The nanobody covered a patch of the DUF5753 domain-containing protein from Thermomonosporaceae where strands and their connecting loops run into a helix, offering aromatic and proline rings, exposed backbone and a few charged side chains.

Target: MGEVLRAERAILLLRTRTGRKTTIRYLDTLAVALRPQGWRFVKLYRPAPIPLLRVYANGTEEIGIVVSVLATPGGTWGYHEARRGRRGYLSPCGDAKAAAEVVDGLLKHRMYPSTW

Starting nanobody: EVQLVESGGGVVQPGGSLRLSCAASGFTLSKYISYWYRQAAGIERELIASILRSGSTNYVDSVKGRFTISRDNSENTMYLQMNSLRAEDTGLYYCAKSNWYYEGGRYYNSGGYMVWGQGTLVTVSS

Structure prediction before any mutation:
Amino acid sequence: MGEVLRAERAILLLRTRTGRKTTIRYLDTLAVALRPQGWRFVKLYRPAPIPLLRVYANGTEEIGIVVSVLATPGGTWGYHEARRGRRGYLSPCGDAKAAAEVVDGLLKHRMYPSTW
Amino acid sequence: EVQLVESGGGVVQPGGSLRLSCAASGFTLSKYISYWYRQAAGIERELIASILRSGSTNYVDSVKGRFTISRDNSENTMYLQMNSLRAEDTGLYYCAKSNWYYEGGRYYNSGGYMVWGQGTLVTVSS
Repeated sequence: MGEVLRAERAILLLRTRTGRKTTIRYLDTLAVALRPQGWRFVKLYRPAPIPLLRVYANGTEEIGIVVSVLATPGGTWGYHEARRGRRGYLSPCGDAKAAAEVVDGLLKHRMYPSTW
Repeated sequence: EVQLVESGGGVVQPGGSLRLSCAASGFTLSKYISYWYRQAAGIERELIASILRSGSTNYVDSVKGRFTISRDNSENTMYLQMNSLRAEDTGLYYCAKSNWYYEGGRYYNSGGYMVWGQGTLVTVSS
């Protein structure tokens, strides 16, 4: 059981690293979908081994999320909160508006926990 | 136990219509973002439509204007109405649900990804 899960995770990591152009493209489409909601972002595609998108609120840089794209089972891709690894799964790639709603809700909760 | 079961697939001629169903059990469908995917032979699964918790919908360009995703909350069922079908729409169609998103709590996934159905086959051929 443990060996099967480790092998699966290693295969997914390899797919992620060999799919760098794809992961950047998905992060770019997420950034475009987040812009109308007023979020700011920093693209950390180099020097990181896995490209990262930092999303934060205008006027306060301490409240934010760092998003990565990792290969997921079934031949798909997923947005993740980078610091949480695979446990940070947020939303599938391919529908940036849906993913942006998840990220927007999470960030608003972090900014205004009593309201959101 | 969380399950999604697709139905309604079949053989249809080009230009025809088909309605797929996705019956959910073990959770309330409307509390999640839900998706339709399709997979043609030899390619990766393609996300084609989504319905947000609010009820708002989104589609990929290749199906816009032809396909409609909807949800019947009283039946805990999601649908995909497919009109003006083309040969390139042939494939295995899956419904899927996102991770749980929660007010007052964090977005959280207890170690899993999306939940998938088993798929329903749509064949568009003359």

All structures were computed, and every outcome was judged from those models rather than measured. Residues are numbered sequentially along each chain, not by an antibody scheme. Each variant was made from the best design so far, called the parent.

## Y101N

Y101N appeared inconsequential for predicted binding. Neither tyrosine nor asparagine at this CDR3 position made steady contact with the target, which may explain the tolerance. Binder Tyr113 gained packing against target His80, but the mutation was not kept.

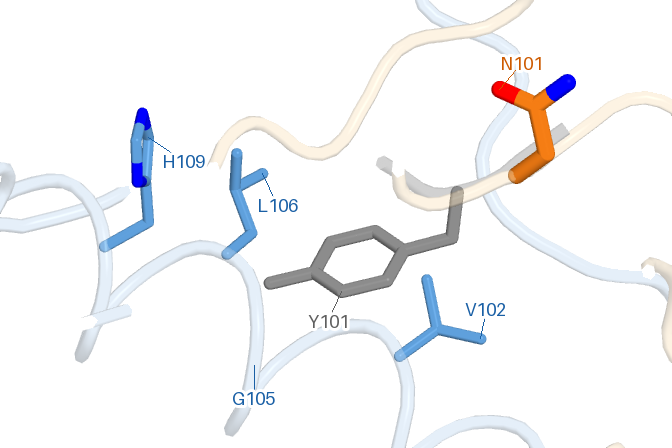
Y101N near target Val102, Leu106 and His109, with the old side chain gray, the new one orange and target residues blue. In every panel, a dashed line is a polar contact in that particular model; a bond that most other predictions lack is treated as absent in the text.

## G104H, R106D and Y113L

Carrying G104H, R106D and Y113L in CDR3, the nanobody was predicted to bind far more weakly than the parent. It could not be placed confidently, and all three were dropped. Binder Gly104 had only grazed target Trp116, and binder Arg106 had no steady partner. Tyr113, however, had packed against target Thr72, Pro73 and Tyr89 and hydrogen-bonded to Arg86. Its loss was a plausible cause, though not an isolated one.

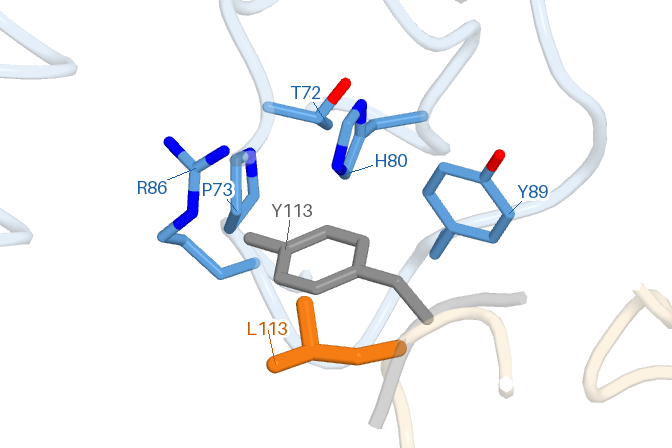
Y113L with target Thr72, Pro73, His80, Arg86 and Tyr89.

## Y107L

The modelled complex bearing Y107L was likely no tighter or looser than the parent's. In CDR3, Tyr107 had hydrogen-bonded to the backbone of target Tyr89 and rested on Leu90 and Val102. Leucine retained only the Val102 contact, suggesting that the others were dispensable here. The parent stayed.

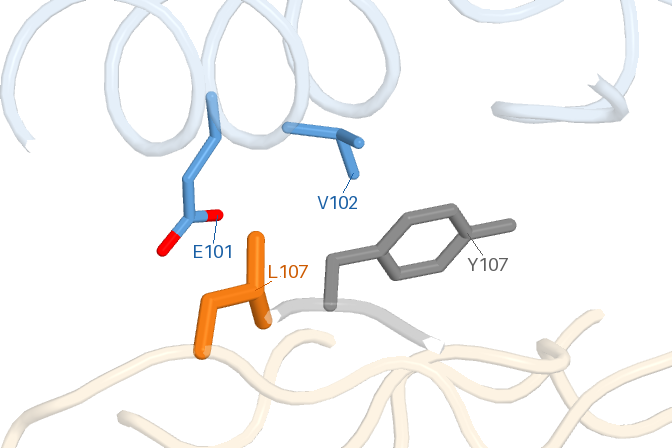
Y107L beside target Glu101 and Val102, with the old binder laid onto the new pose.

## N99D

On this prediction, N99D made binding far weaker. Asn99 in CDR3 had packed against target Tyr89 and hydrogen-bonded to its backbone, whereas the variant had no reliable placement and was discarded. Aspartate is similar in shape but cannot donate a side-chain hydrogen bond, and its charge may have been costly to bury.

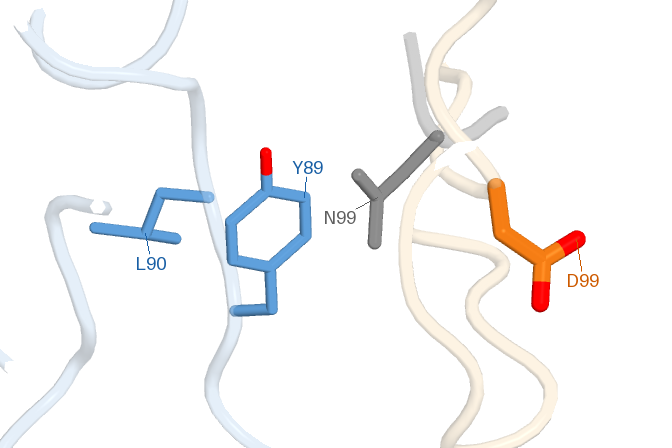
N99D with target Tyr89 and Leu90.

## R106E

R106E appeared detrimental to predicted binding and was not kept. Arg106 in CDR3 had made no steady target contact, and the variant's position was uncertain, so the contacts did not explain the cost of reversing this charge.

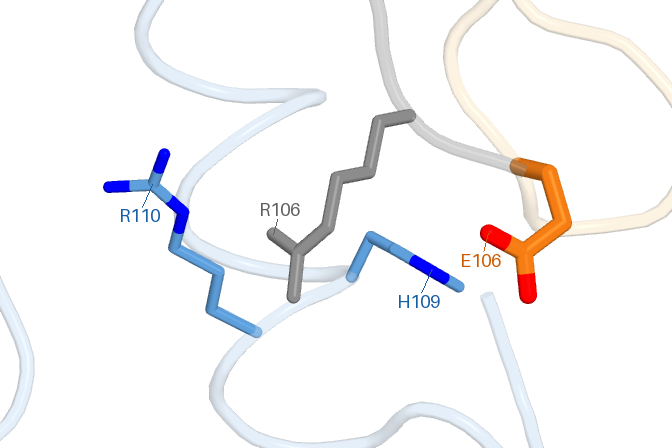
R106E near target His109 and Arg110, with the variant laid onto the parent's pose.

## R53K, Y101S and Y113V

With R53K, Y101S and Y113V, the nanobody was expected to be a far weaker binder than the parent. No convincing complex emerged, and the set was dropped. Arg53 in CDR2 and Tyr101 in CDR3 had lacked steady contacts, so suspicion fell on Tyr113, whose ring packing and hydrogen bond valine could hardly reproduce. The three effects could not be separated, however.

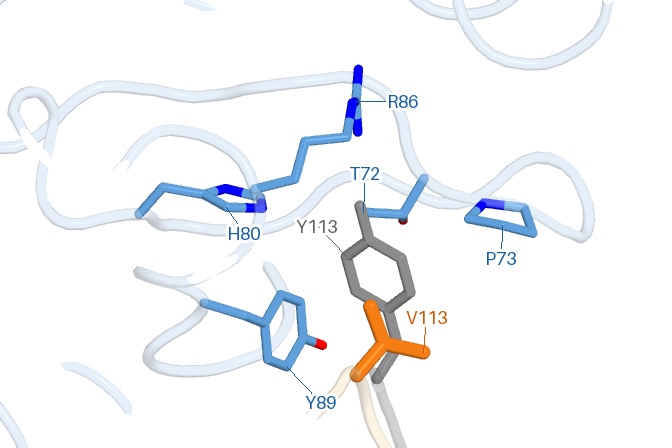
Y113V with target Thr72, Pro73, His80, Arg86 and Tyr89.

## Y35V

The complex bearing Y35V was predicted to be far looser than the parent's. Tyr35 in CDR1 had hydrogen-bonded to target Ser91 and lain against Pro92. Valine, short and without a hydroxyl, probably could not replace these interactions. The variant lacked a trustworthy pose, and tyrosine stayed.

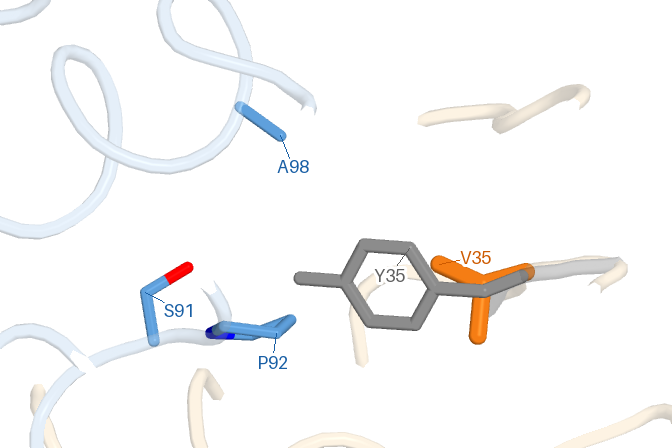
Y35V near target Ser91, Pro92 and Ala98, with the variant laid onto the parent's pose.

## M114L

In the prediction, M114L made binding stronger, and this variant became the parent. Met114 in CDR3 had touched target Tyr89 and Pro92, while leucine touched only Pro92. The contacts alone did not explain the gain, though a less flexible hydrophobic side chain may have settled there at lower cost.

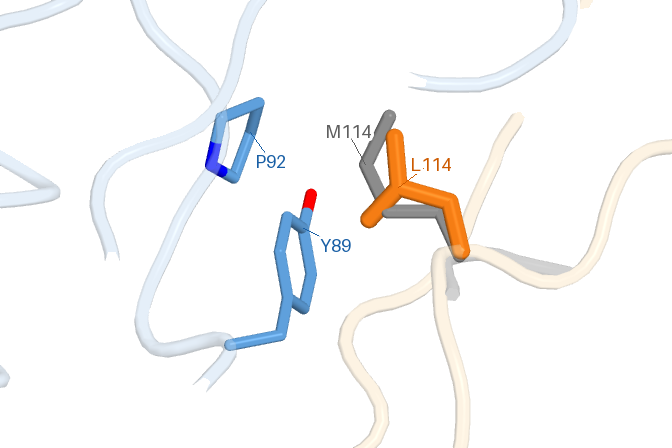
M114L with target Tyr89 and Pro92.

## G105K

G105K appeared to leave predicted binding unchanged. Gly105 in CDR3 had no steady partner, while lysine reached target Trp116. The added packing brought no evident benefit, and the parent stayed.

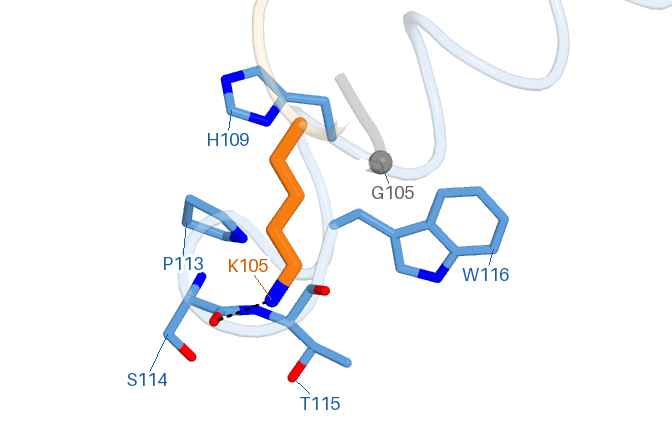
G105K near target His109, Thr115 and Trp116.

## Y113E

Carrying Y113E, the nanobody was predicted to bind more weakly than the parent. Glutamate still packed against target Thr72 and Tyr89, but lost the tyrosine's contacts with Pro73 and Arg86, including the hydrogen bond. No salt bridge to Arg86 replaced them, suggesting that ring shape and reach mattered more than complementary charge. Tyrosine was retained.

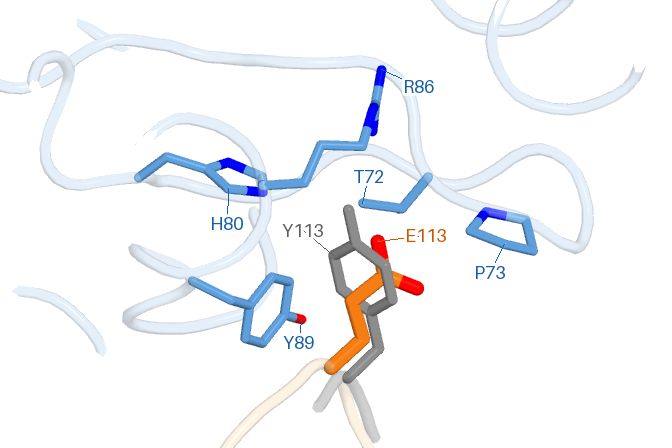
Y113E with target Thr72, Pro73, His80, Arg86 and Tyr89.

## Y113H

The modelled complex with Y113H was likely far looser than the parent's, and the mutation was dropped. The nanobody could no longer be positioned with confidence. Histidine is aromatic but shorter and more polar than tyrosine, and perhaps could not both cover target Pro73 and Tyr89 and reach Arg86.

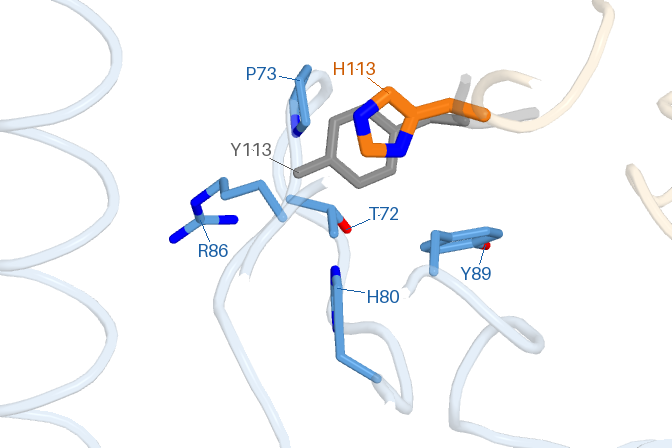
Y113H with target Thr72, Pro73, His80, Arg86 and Tyr89.

## N99P

As predicted by the model, binding was stronger with N99P, which was carried forward. In this parent, binder Asn99 no longer had a steady contact, whereas proline packed against target Tyr89. Binder Asn109 gained a hydrogen bond to that residue's backbone, and binder Tyr113 gained packing and a hydrogen bond with target His80, although binder Arg106 lost its hold on target Trp116. Proline may have stiffened CDR3 in a useful shape while offering a nonpolar surface that aspartate could not.

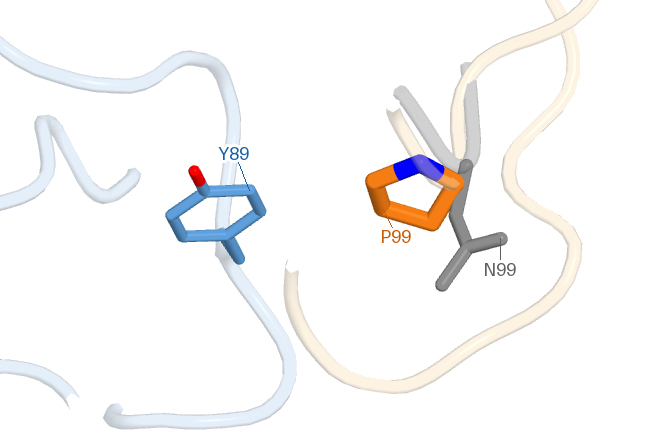
N99P with target Tyr89.

## N58H, Y59N and G105K

Together, N58H, Y59N and G105K appeared beneficial to predicted binding, and all three entered the parent. In CDR2, His58 kept the asparagine's packing against target Asp95 and added Lys97, while position 59 had no steady contact before or after. Lys105 only brushed target Thr115 and Trp116. Elsewhere, binder Leu47 gained contact with target Gly94, and binder Tyr107 with target Val102. The broader histidine was a plausible contributor, since G105K alone had been neutral earlier, but no single mutation could be credited.

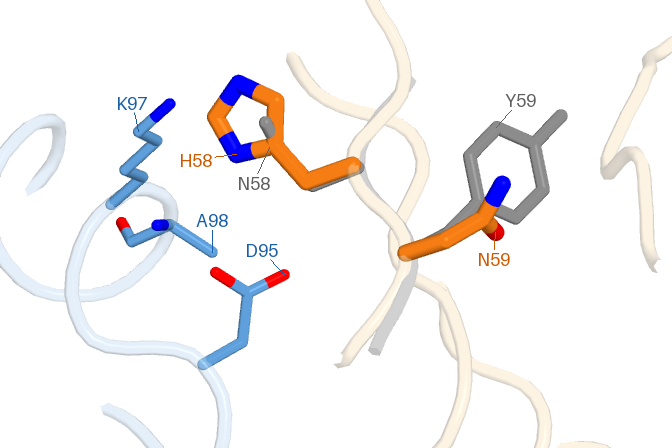
N58H and Y59N with target Asp95, Lys97 and Ala98.

## H58N, W100L and Y113E

With H58N, W100L and Y113E, the nanobody was expected to bind far more weakly than the parent, which was retained. Asn58 lost contact with target Lys97. Trp100 in CDR3 had hydrogen-bonded to the backbone of target Tyr89 and Leu90 and packed against Leu90 and Leu106, but leucine merely skimmed that area. Glu113 only grazed target Pro73, giving up the tyrosine's broad packing and its hydrogen bonds to His80 and Arg86. Packing against target Thr76, Pro92 and Ala98 was also lost elsewhere, despite new contacts at Gly75 and Leu106. Y113E had already been unfavorable alone, but its share here was unknown.

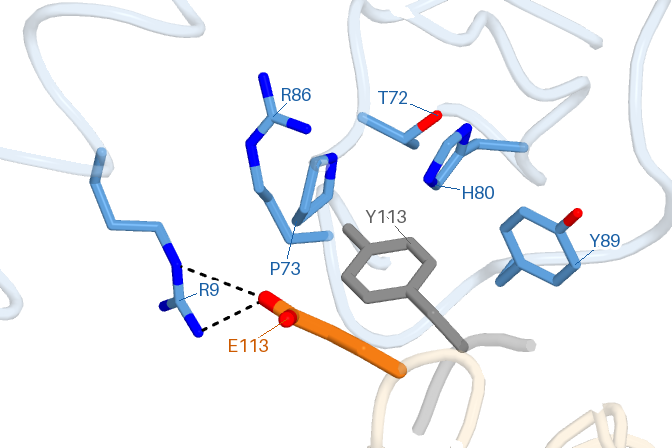
Y113E with target Arg9, Thr72, Pro73, His80, Arg86 and Tyr89.

## L52F

The complex bearing L52F was predicted to be about as tight as the parent's. In CDR2, phenylalanine kept the leucine's contacts with target Ala98 and Glu101 and added Val102, while binder His58 gained contacts with Ala98 and Glu101. However, binder Ser50 lost its hydrogen bond to target Asp95, and binder Trp100 and Tyr107 lost some packing. Gains and losses seemingly cancelled, and leucine stayed.

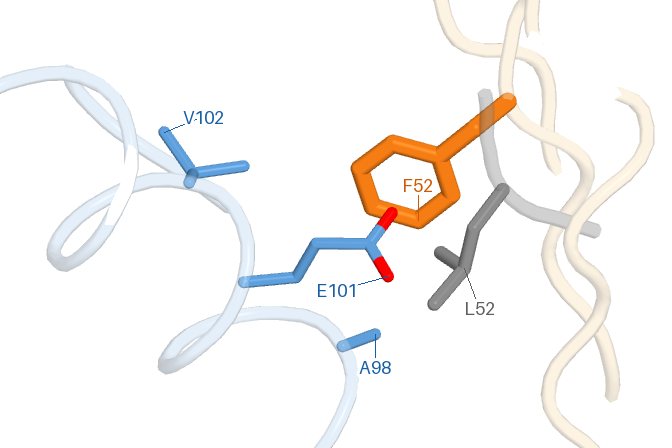
L52F with target Ala98, Glu101 and Val102.

## I33L

On this prediction, I33L made binding stronger, and it was kept. Ile33 in CDR1 had lightly touched target Val102, and leucine touched Glu101 and Val102 just as lightly. Such faint contacts did not explain the improvement.

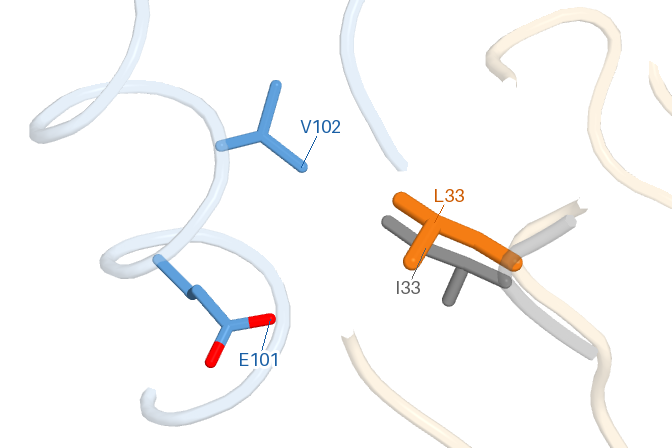
I33L with target Glu101 and Val102.

## L114Y

L114Y appeared highly detrimental to predicted binding and was discarded. Binder Leu114 had sat against target Tyr89 and Pro92 in this parent, while the variant had no dependable placement. Since methionine and leucine both fitted, tyrosine was probably too bulky or too polar for the space.

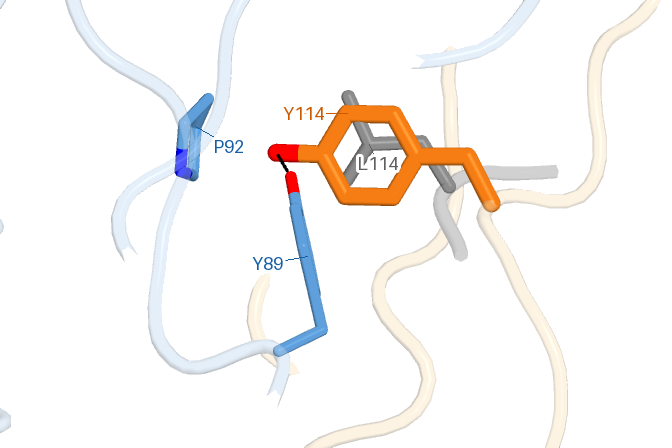
L114Y with target Tyr89 and Pro92.

## Y113V

Carrying Y113V alone, the nanobody was predicted to be a far weaker binder than the parent, and tyrosine stayed. Tyr113 had packed against target Thr72, Pro73, His80 and Tyr89 and hydrogen-bonded to His80. Valine made no steady contact, and neighboring binder Leu114 lost target Pro92, although framework Glu44 gained target Gly75. Like the other replacements here, valine probably lacked the reach to span this site.

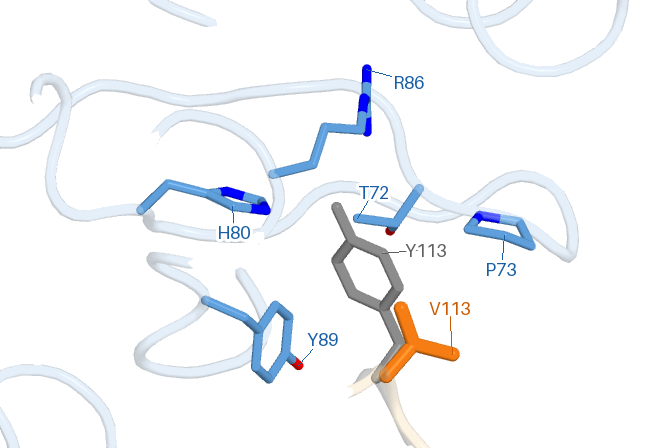
Y113V with target Thr72, Pro73, His80, Arg86 and Tyr89.

## The resulting design

The best design was the variant that added I33L to M114L, N99P, N58H, Y59N and G105K. It was predicted to bind far better than the starting nanobody, with a confidently modelled interface.

Final nanobody: EVQLVESGGGVVQPGGSLRLSCAASGFTLSKYLSYWYRQAAGIERELIASILRSGSTHNVDSVKGRFTISRDNSENTMYLQMNSLRAEDTGLYYCAKSPWYYEGKRYYNSGGYLVWGQGTLVTVSS

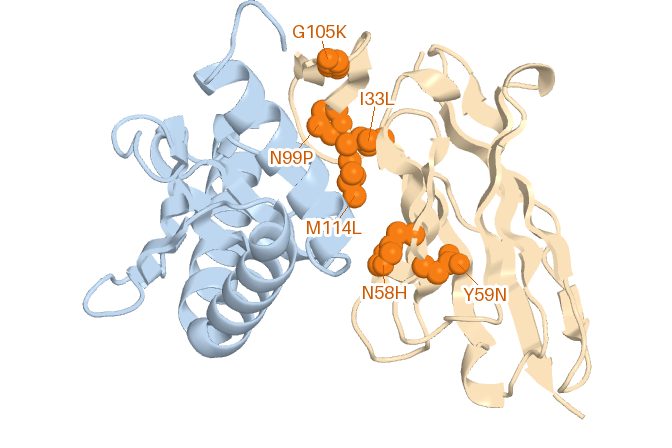
The whole final complex, with the target pale blue, the binder pale orange and side chains that differ from the start as orange spheres.

## What the predictions favored

The predictions favored a binder built around target Tyr89 and Pro92. In CDR3, that meant proline at 99, a medium-sized aliphatic leucine at 114, and tyrosine at 113, spanning target Thr72, Pro73 and Tyr89 with a hydrogen bond to His80 or Arg86. Tyrosine was also preferred at binder position 35, against target Pro92. Binder Trp100 bonded to the target backbone and binder His58 met target Asp95 and Lys97, though neither was tested alone. Leucine was favored at binder position 33 for unclear reasons, while positions 52, 101, 105 and 107 tolerated the single mutations tried.

The changes to avoid in the binder were acidic residues at 99, 106 or 113, a small side chain such as valine at 35, a bulky ring at 114, and shorter substitutes for Tyr113, even an aromatic one.